Designing a minibinder against 6-carboxy-5,6,7,8-tetrahydropterin synthase

The target, 6-carboxy-5,6,7,8-tetrahydropterin synthase from a marine sediment metagenome: MYRVRKEFRFEAAHQLPNHDGKCKNLHGHSYKFEVFIVGNMPLSHAGGPKEGMLIDFYDVTVAAKEIIGLLDHTFLNDTAKAHLDVDVTTAENLAYGLFNFFFRRISHRPIGGIHVEKVRVWETATAYAEYTG

The starting binder, 71 residues long: NRERNIRLLREILEATSAGDLDRVERLVAQVQIEGDSLAVLRHFQRGAKKSKKGAKNFMRIAEVLIEQLSQ

The site was built largely from target loops bearing Leu26, His73, Thr74 and Phe75, flanked by Ala13 and His27 on strands and Asp78 on a helix. The binder met it with its third and fourth helices. All structures and binding outcomes here were computed, not measured. Each design was made from, and compared with, the best one so far, called the baseline.

1. A39D, in the binder's third helix, was predicted to strengthen binding. Neither alanine nor aspartate made steady contact with the target, so the interface offered no direct explanation. The change entered the baseline.

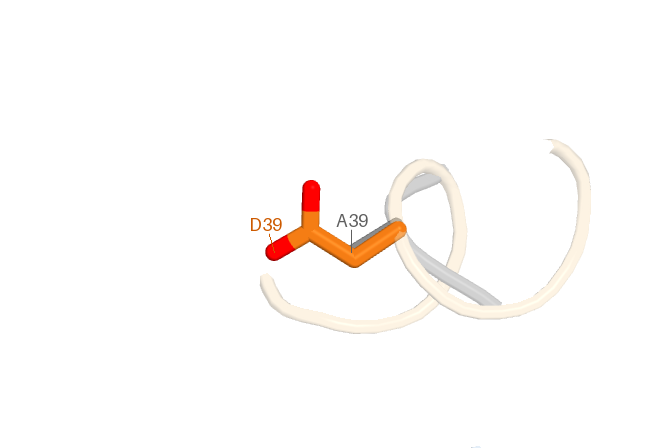
A39D, with no target residue near enough to draw; close-ups show old side chains in gray, new ones in orange and target residues in blue. Only one of the repeated predictions is pictured each time, with dashes for its possible hydrogen bonds; the text counts only contacts that most of the models share.

2. H43S with R60E was predicted to weaken binding. In the third helix, serine lost the histidine's hydrogen bonds to target Glu11 and His73. In the fourth, glutamate still lay against target Phe75, but put a negative charge beside Asp78, where arginine had formed a salt bridge. Either change could have been responsible, and neither was kept.

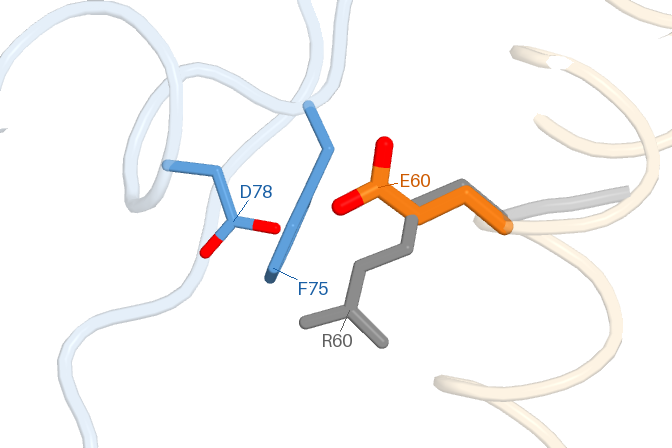
R60E with target Phe75 and Asp78.

3. R60Y alone was predicted to destabilize the complex greatly. Tyrosine kept the contact with target Phe75 and hydrogen-bonded to Asp78, while binder Asn57 lost its packing against Thr74. A neutral hydrogen bond was apparently a poor substitute for the salt bridge, and Arg60 stayed.

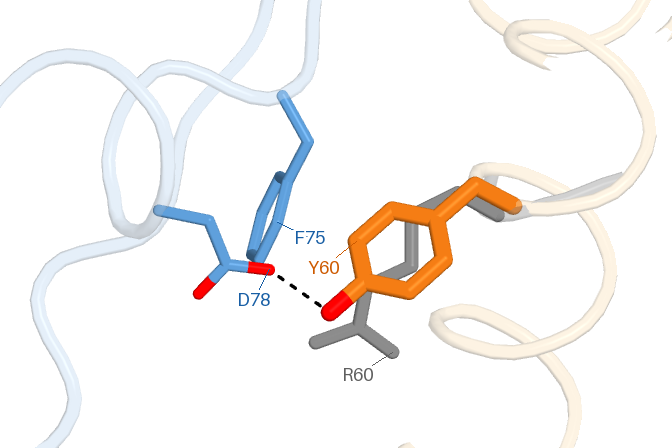
R60Y with target Phe75 and Asp78.

4. With V64M, in the fourth helix, predicted affinity fell sharply. Valine had nestled against both Leu26 and Phe75 of the target, whereas methionine held only Phe75. A short, branched side chain probably suited this hydrophobic patch better than a long, flexible one.

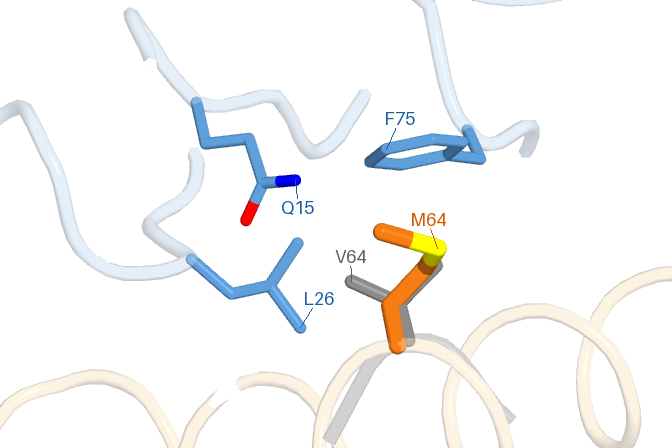
V64M with target Gln15, Leu26 and Phe75.

5. V40L, in the third helix, was predicted to be strongly deleterious. Leucine touched the same target residues as valine: Ala13, Leu26 and His27. However, binder Asp36 lost contact with His27, and binder Ser37 lost its hydrogen bond to the Leu26 backbone. The extra bulk may have nudged the helix away.

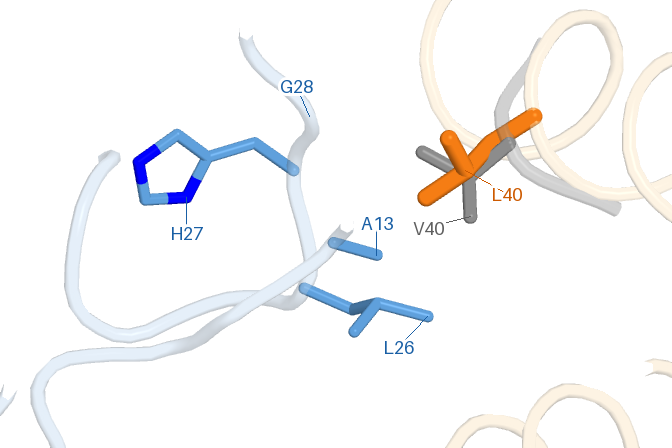
V40L with target Ala13, Leu26, His27 and Gly28.

6. The design combining D36E and V40N was predicted to bind much more weakly. Glutamate preserved the contact with target His27, but asparagine only grazed the residues that valine had sat against. Binder Ser37 and Val64 also lost their hold on target Leu26. A polar group in a greasy spot was a plausible cause, though the two changes were not separated.

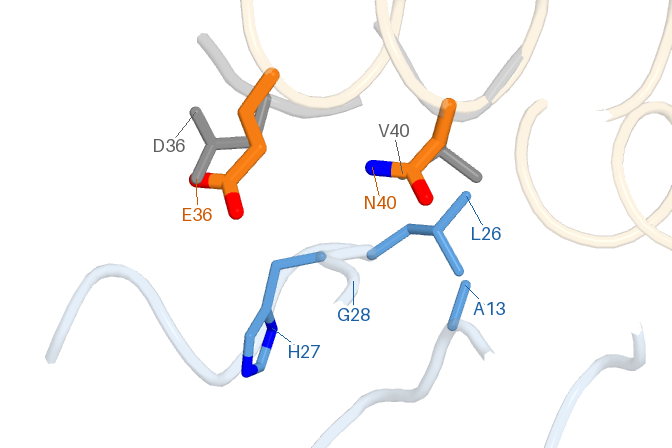
V40N and D36E with target Ala13, Leu26, His27 and Gly28.

7. H43R was predicted to stabilize the complex. Histidine's hydrogen bonds to target Glu11 and His73 disappeared, and arginine merely brushed Glu11. Attraction between opposite charges might have helped, but the contacts did not account for the gain. The baseline now carried A39D and H43R.

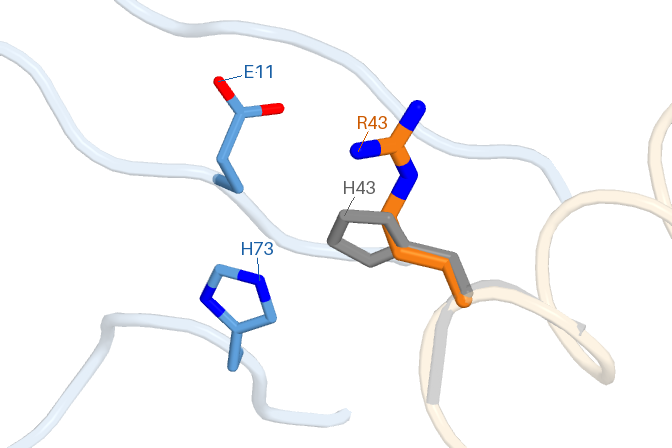
H43R with target Glu11 and His73.

8. Q32E was predicted to be neutral. This binder loop position had no lasting contact with the target before or after, consistent with the added charge mattering little. The baseline kept Gln32.

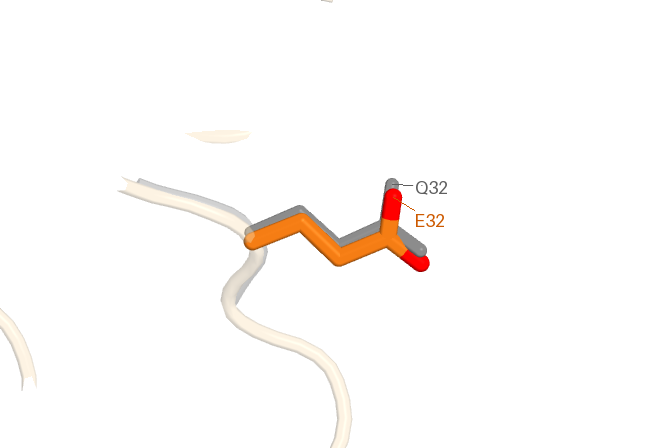
Q32E, with no target residue near enough to draw.

9. Predicted affinity dropped steeply with R60L and Q71Y. Leucine retained the packing against target Phe75 but could not pair with Asp78. At the binder's C-terminus, tyrosine gave up glutamine's glancing contact with target Lys24. The lost salt bridge was the likelier cause, in line with the other replacements of Arg60, though Q71Y may have contributed.

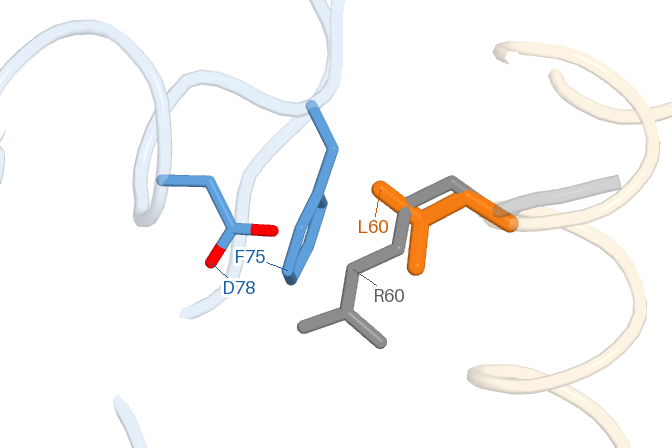
R60L with target Phe75 and Asp78.

10. E34Q with V40I was predicted to be deleterious. Binder position 34, in a loop, stayed clear of the target, and isoleucine kept valine's contacts with target Ala13, Leu26 and His27. The contacts left the loss unexplained, although even one extra carbon may have crowded position 40.

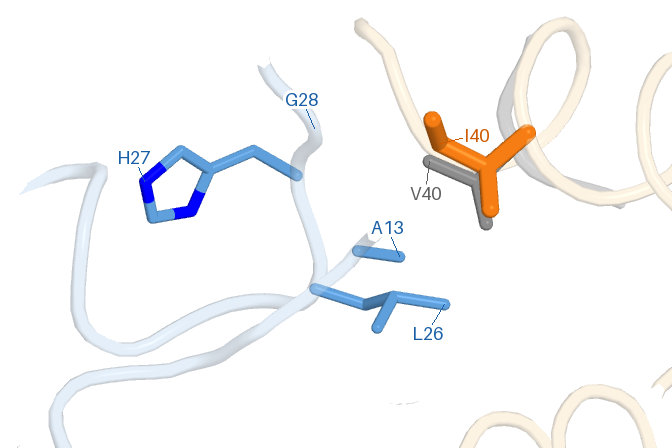
V40I with target Ala13, Leu26, His27 and Gly28.

11. S37N, in the third helix, was predicted to weaken binding severely. Serine had hydrogen-bonded to the backbone of target Leu26, while asparagine scarcely reached that residue. Both are polar, so the bond probably depended on serine's small size and the placement of its hydroxyl.

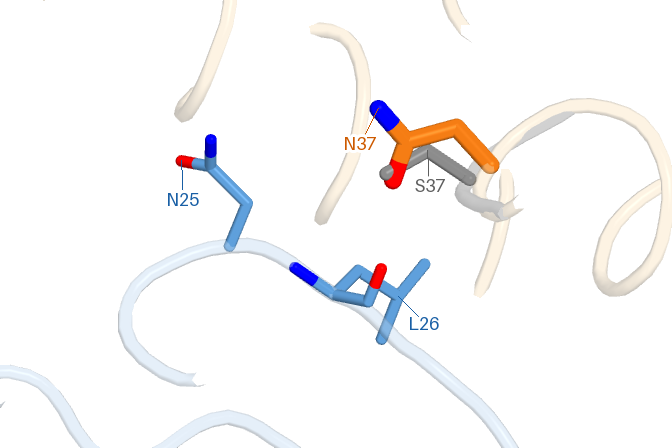
S37N with target Asn25 and Leu26.

12. Together, F44M and N57Y were predicted to destabilize the complex. In the third helix, phenylalanine had covered target Ala13, His73 and Thr74, but methionine reached only His73. In the fourth, tyrosine leaned on Thr74 and forfeited asparagine's hydrogen bond to the His73 backbone. Either loss could have mattered, and both changes were dropped.

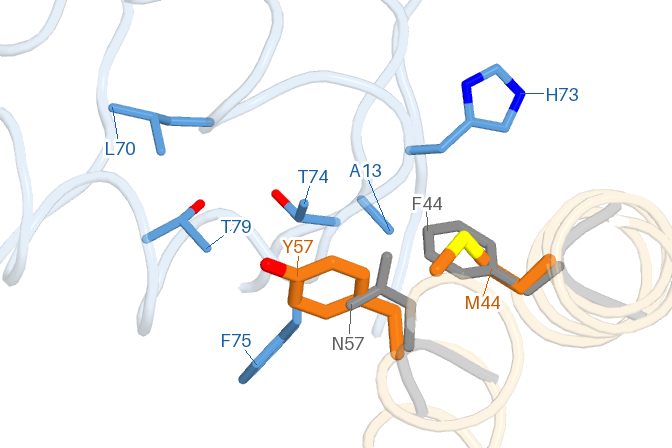
F44M and N57Y with target Ala13, His73, Thr74 and Phe75 among the residues drawn.

13. The design with R46E and G47P, both in the third helix, was predicted to bind more tightly. Position 46 made no steady target contact either way, but proline rested against target His73, which glycine had not. Binder Ser37 gained a backbone-to-backbone hydrogen bond with Leu26, and binder Phe44 gained contact with Ala12. Proline usually disturbs a helix, yet here it may have helped seat one; the share due to R46E was unknown. Both changes joined the baseline.

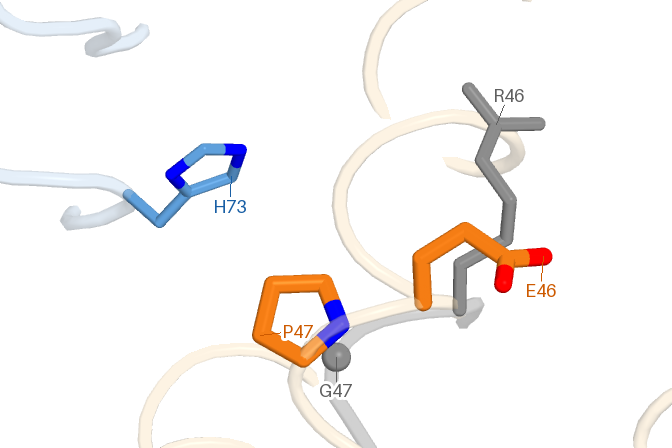
G47P and R46E with target His73.

14. F44Y left predicted affinity about the same. The ring still lay against target Ala13, His73 and Thr74, and tyrosine added hydrogen bonds to the Ala13 and Thr74 backbones while losing contact with Ala12. The new bonds may only have repaid the cost of taking a hydroxyl out of water. Phe44 remained.

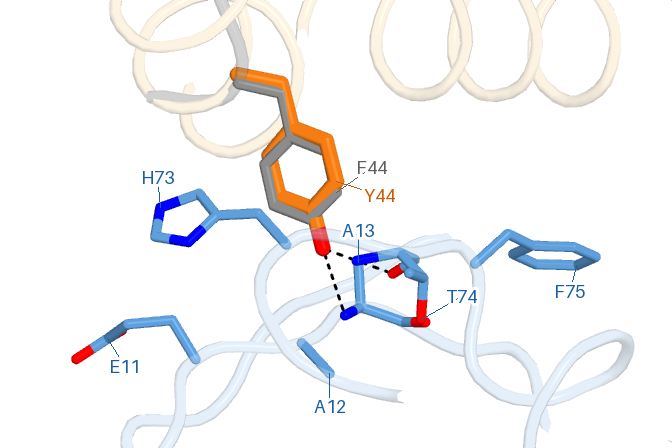
F44Y with target Ala12, Ala13, His73 and Thr74 among the residues drawn.

15. S37E with V40A was predicted to weaken binding. Glutamate lost serine's hydrogen bonds to target Leu26, and alanine fell short of Ala13. Binder Arg43 picked up contacts with target Gly28, His29 and Ser30, but these evidently did not compensate. The loss could not be assigned to one change.

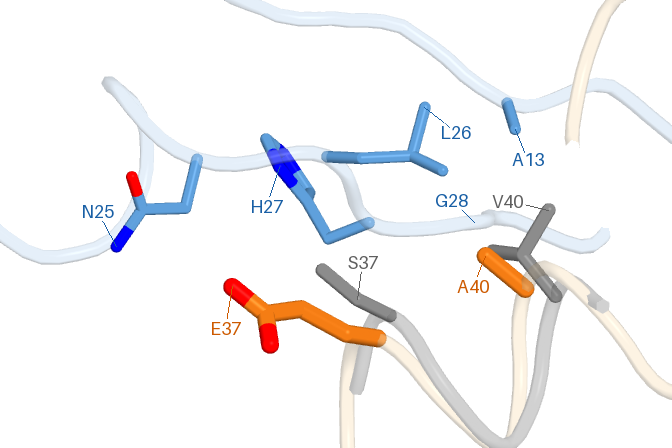
V40A and S37E with target Ala13, Asn25, Leu26, His27 and Gly28.

16. V40L, tried on the baseline containing Pro47, was predicted to destabilize the complex markedly. Leucine added target Gly28 to valine's contacts, but binder Ser37 lost its backbone-to-backbone bond with Leu26. As in design 5, a larger residue here seemed to come at its neighbor's expense.

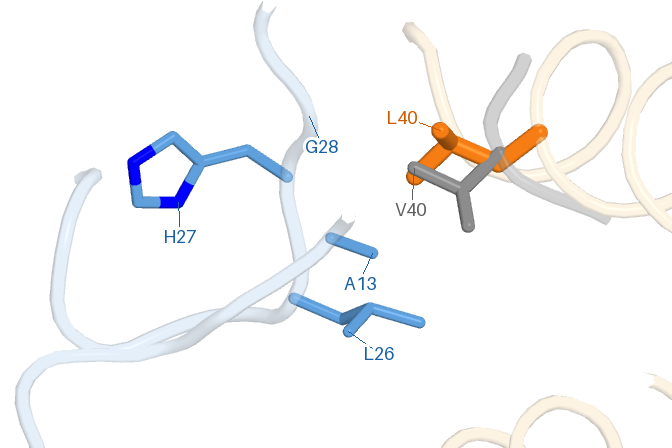
V40L with target Ala13, Leu26, His27 and Gly28.

17. Combining V40L with Q68M was predicted to be highly deleterious. Leucine matched valine's contacts, but binder Ser37 no longer hydrogen-bonded to target Leu26. In the fourth helix, methionine lay against target Asn25 and Leu26 without glutamine's hydrogen bonds to Gln15 and the Leu26 backbone. Since V40L alone had carried a large penalty, this said little about Q68M.

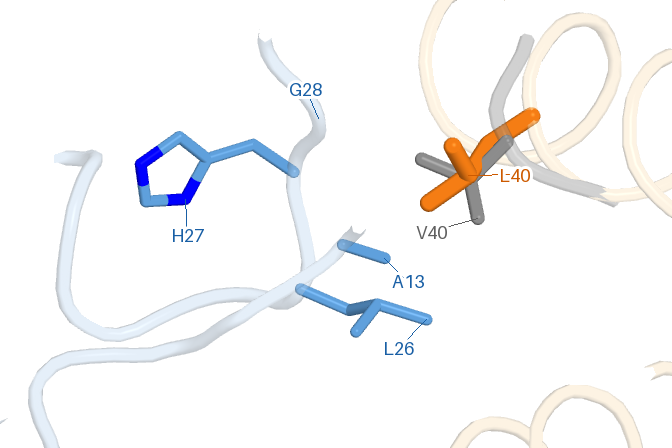
V40L with target Ala13, Leu26, His27 and Gly28.

18. Q68N was predicted to be neutral. The shorter amide kept the hydrogen bond to target Gln15 but lost contact with Asn25 and the Leu26 backbone, suggesting that those interactions contributed little. The baseline kept Gln68.

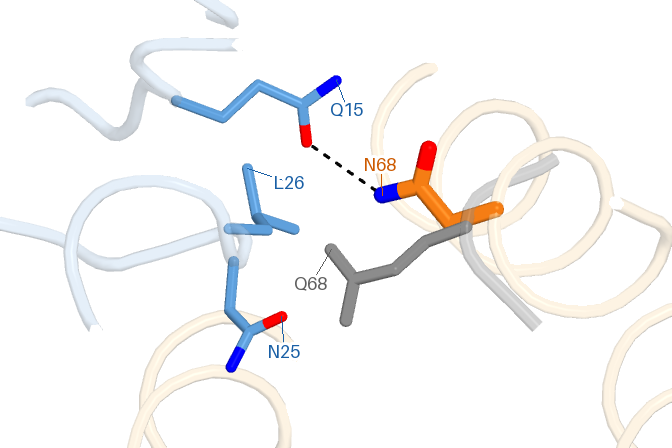
Q68N with target Gln15, Asn25 and Leu26.

The best design overall was design 13, carrying A39D, H43R, R46E and G47P. It had a confidently modelled interface and was predicted to bind far more tightly than the starting binder.

Its sequence: NRERNIRLLREILEATSAGDLDRVERLVAQVQIEGDSLDVLRRFQEPAKKSKKGAKNFMRIAEVLIEQLSQ

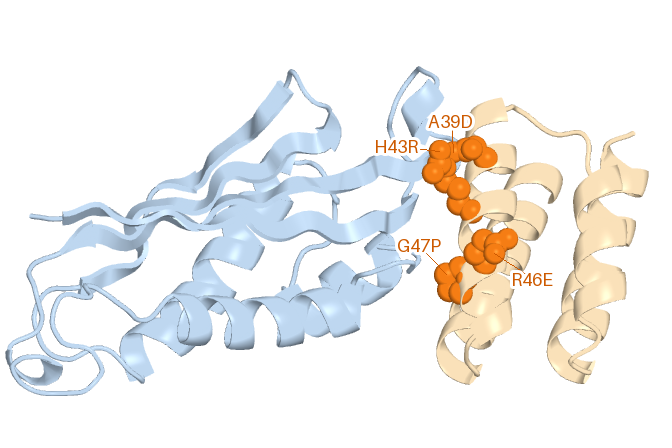
The final complex, with the target in pale blue, the binder in pale orange and side chains that differ from the start as orange spheres.

Against this target, the predictions favored a close fit around its Leu26 and Phe75. On the binder, that meant a small serine at 37 to bond with the Leu26 backbone, compact valines at 40 and 64, and arginine at 60 to lie against Phe75 and pair with Asp78. Binder Ile61 and Leu65 completed the hydrophobic patch but were never varied. An aromatic ring at 44, either phenylalanine or tyrosine, suited target Ala13, His73 and Thr74, and either amide served at 68. Asp39, Arg43 and the pairing of Glu46 with Pro47 were also favored, though of these only the proline made steady target contact.

The predictions argued against enlarging binder positions 37, 40 or 64 and against giving up the positive charge at 60. Smaller or polar residues at 40 and the loss of Asn57 also fared poorly, but were tested only alongside other changes.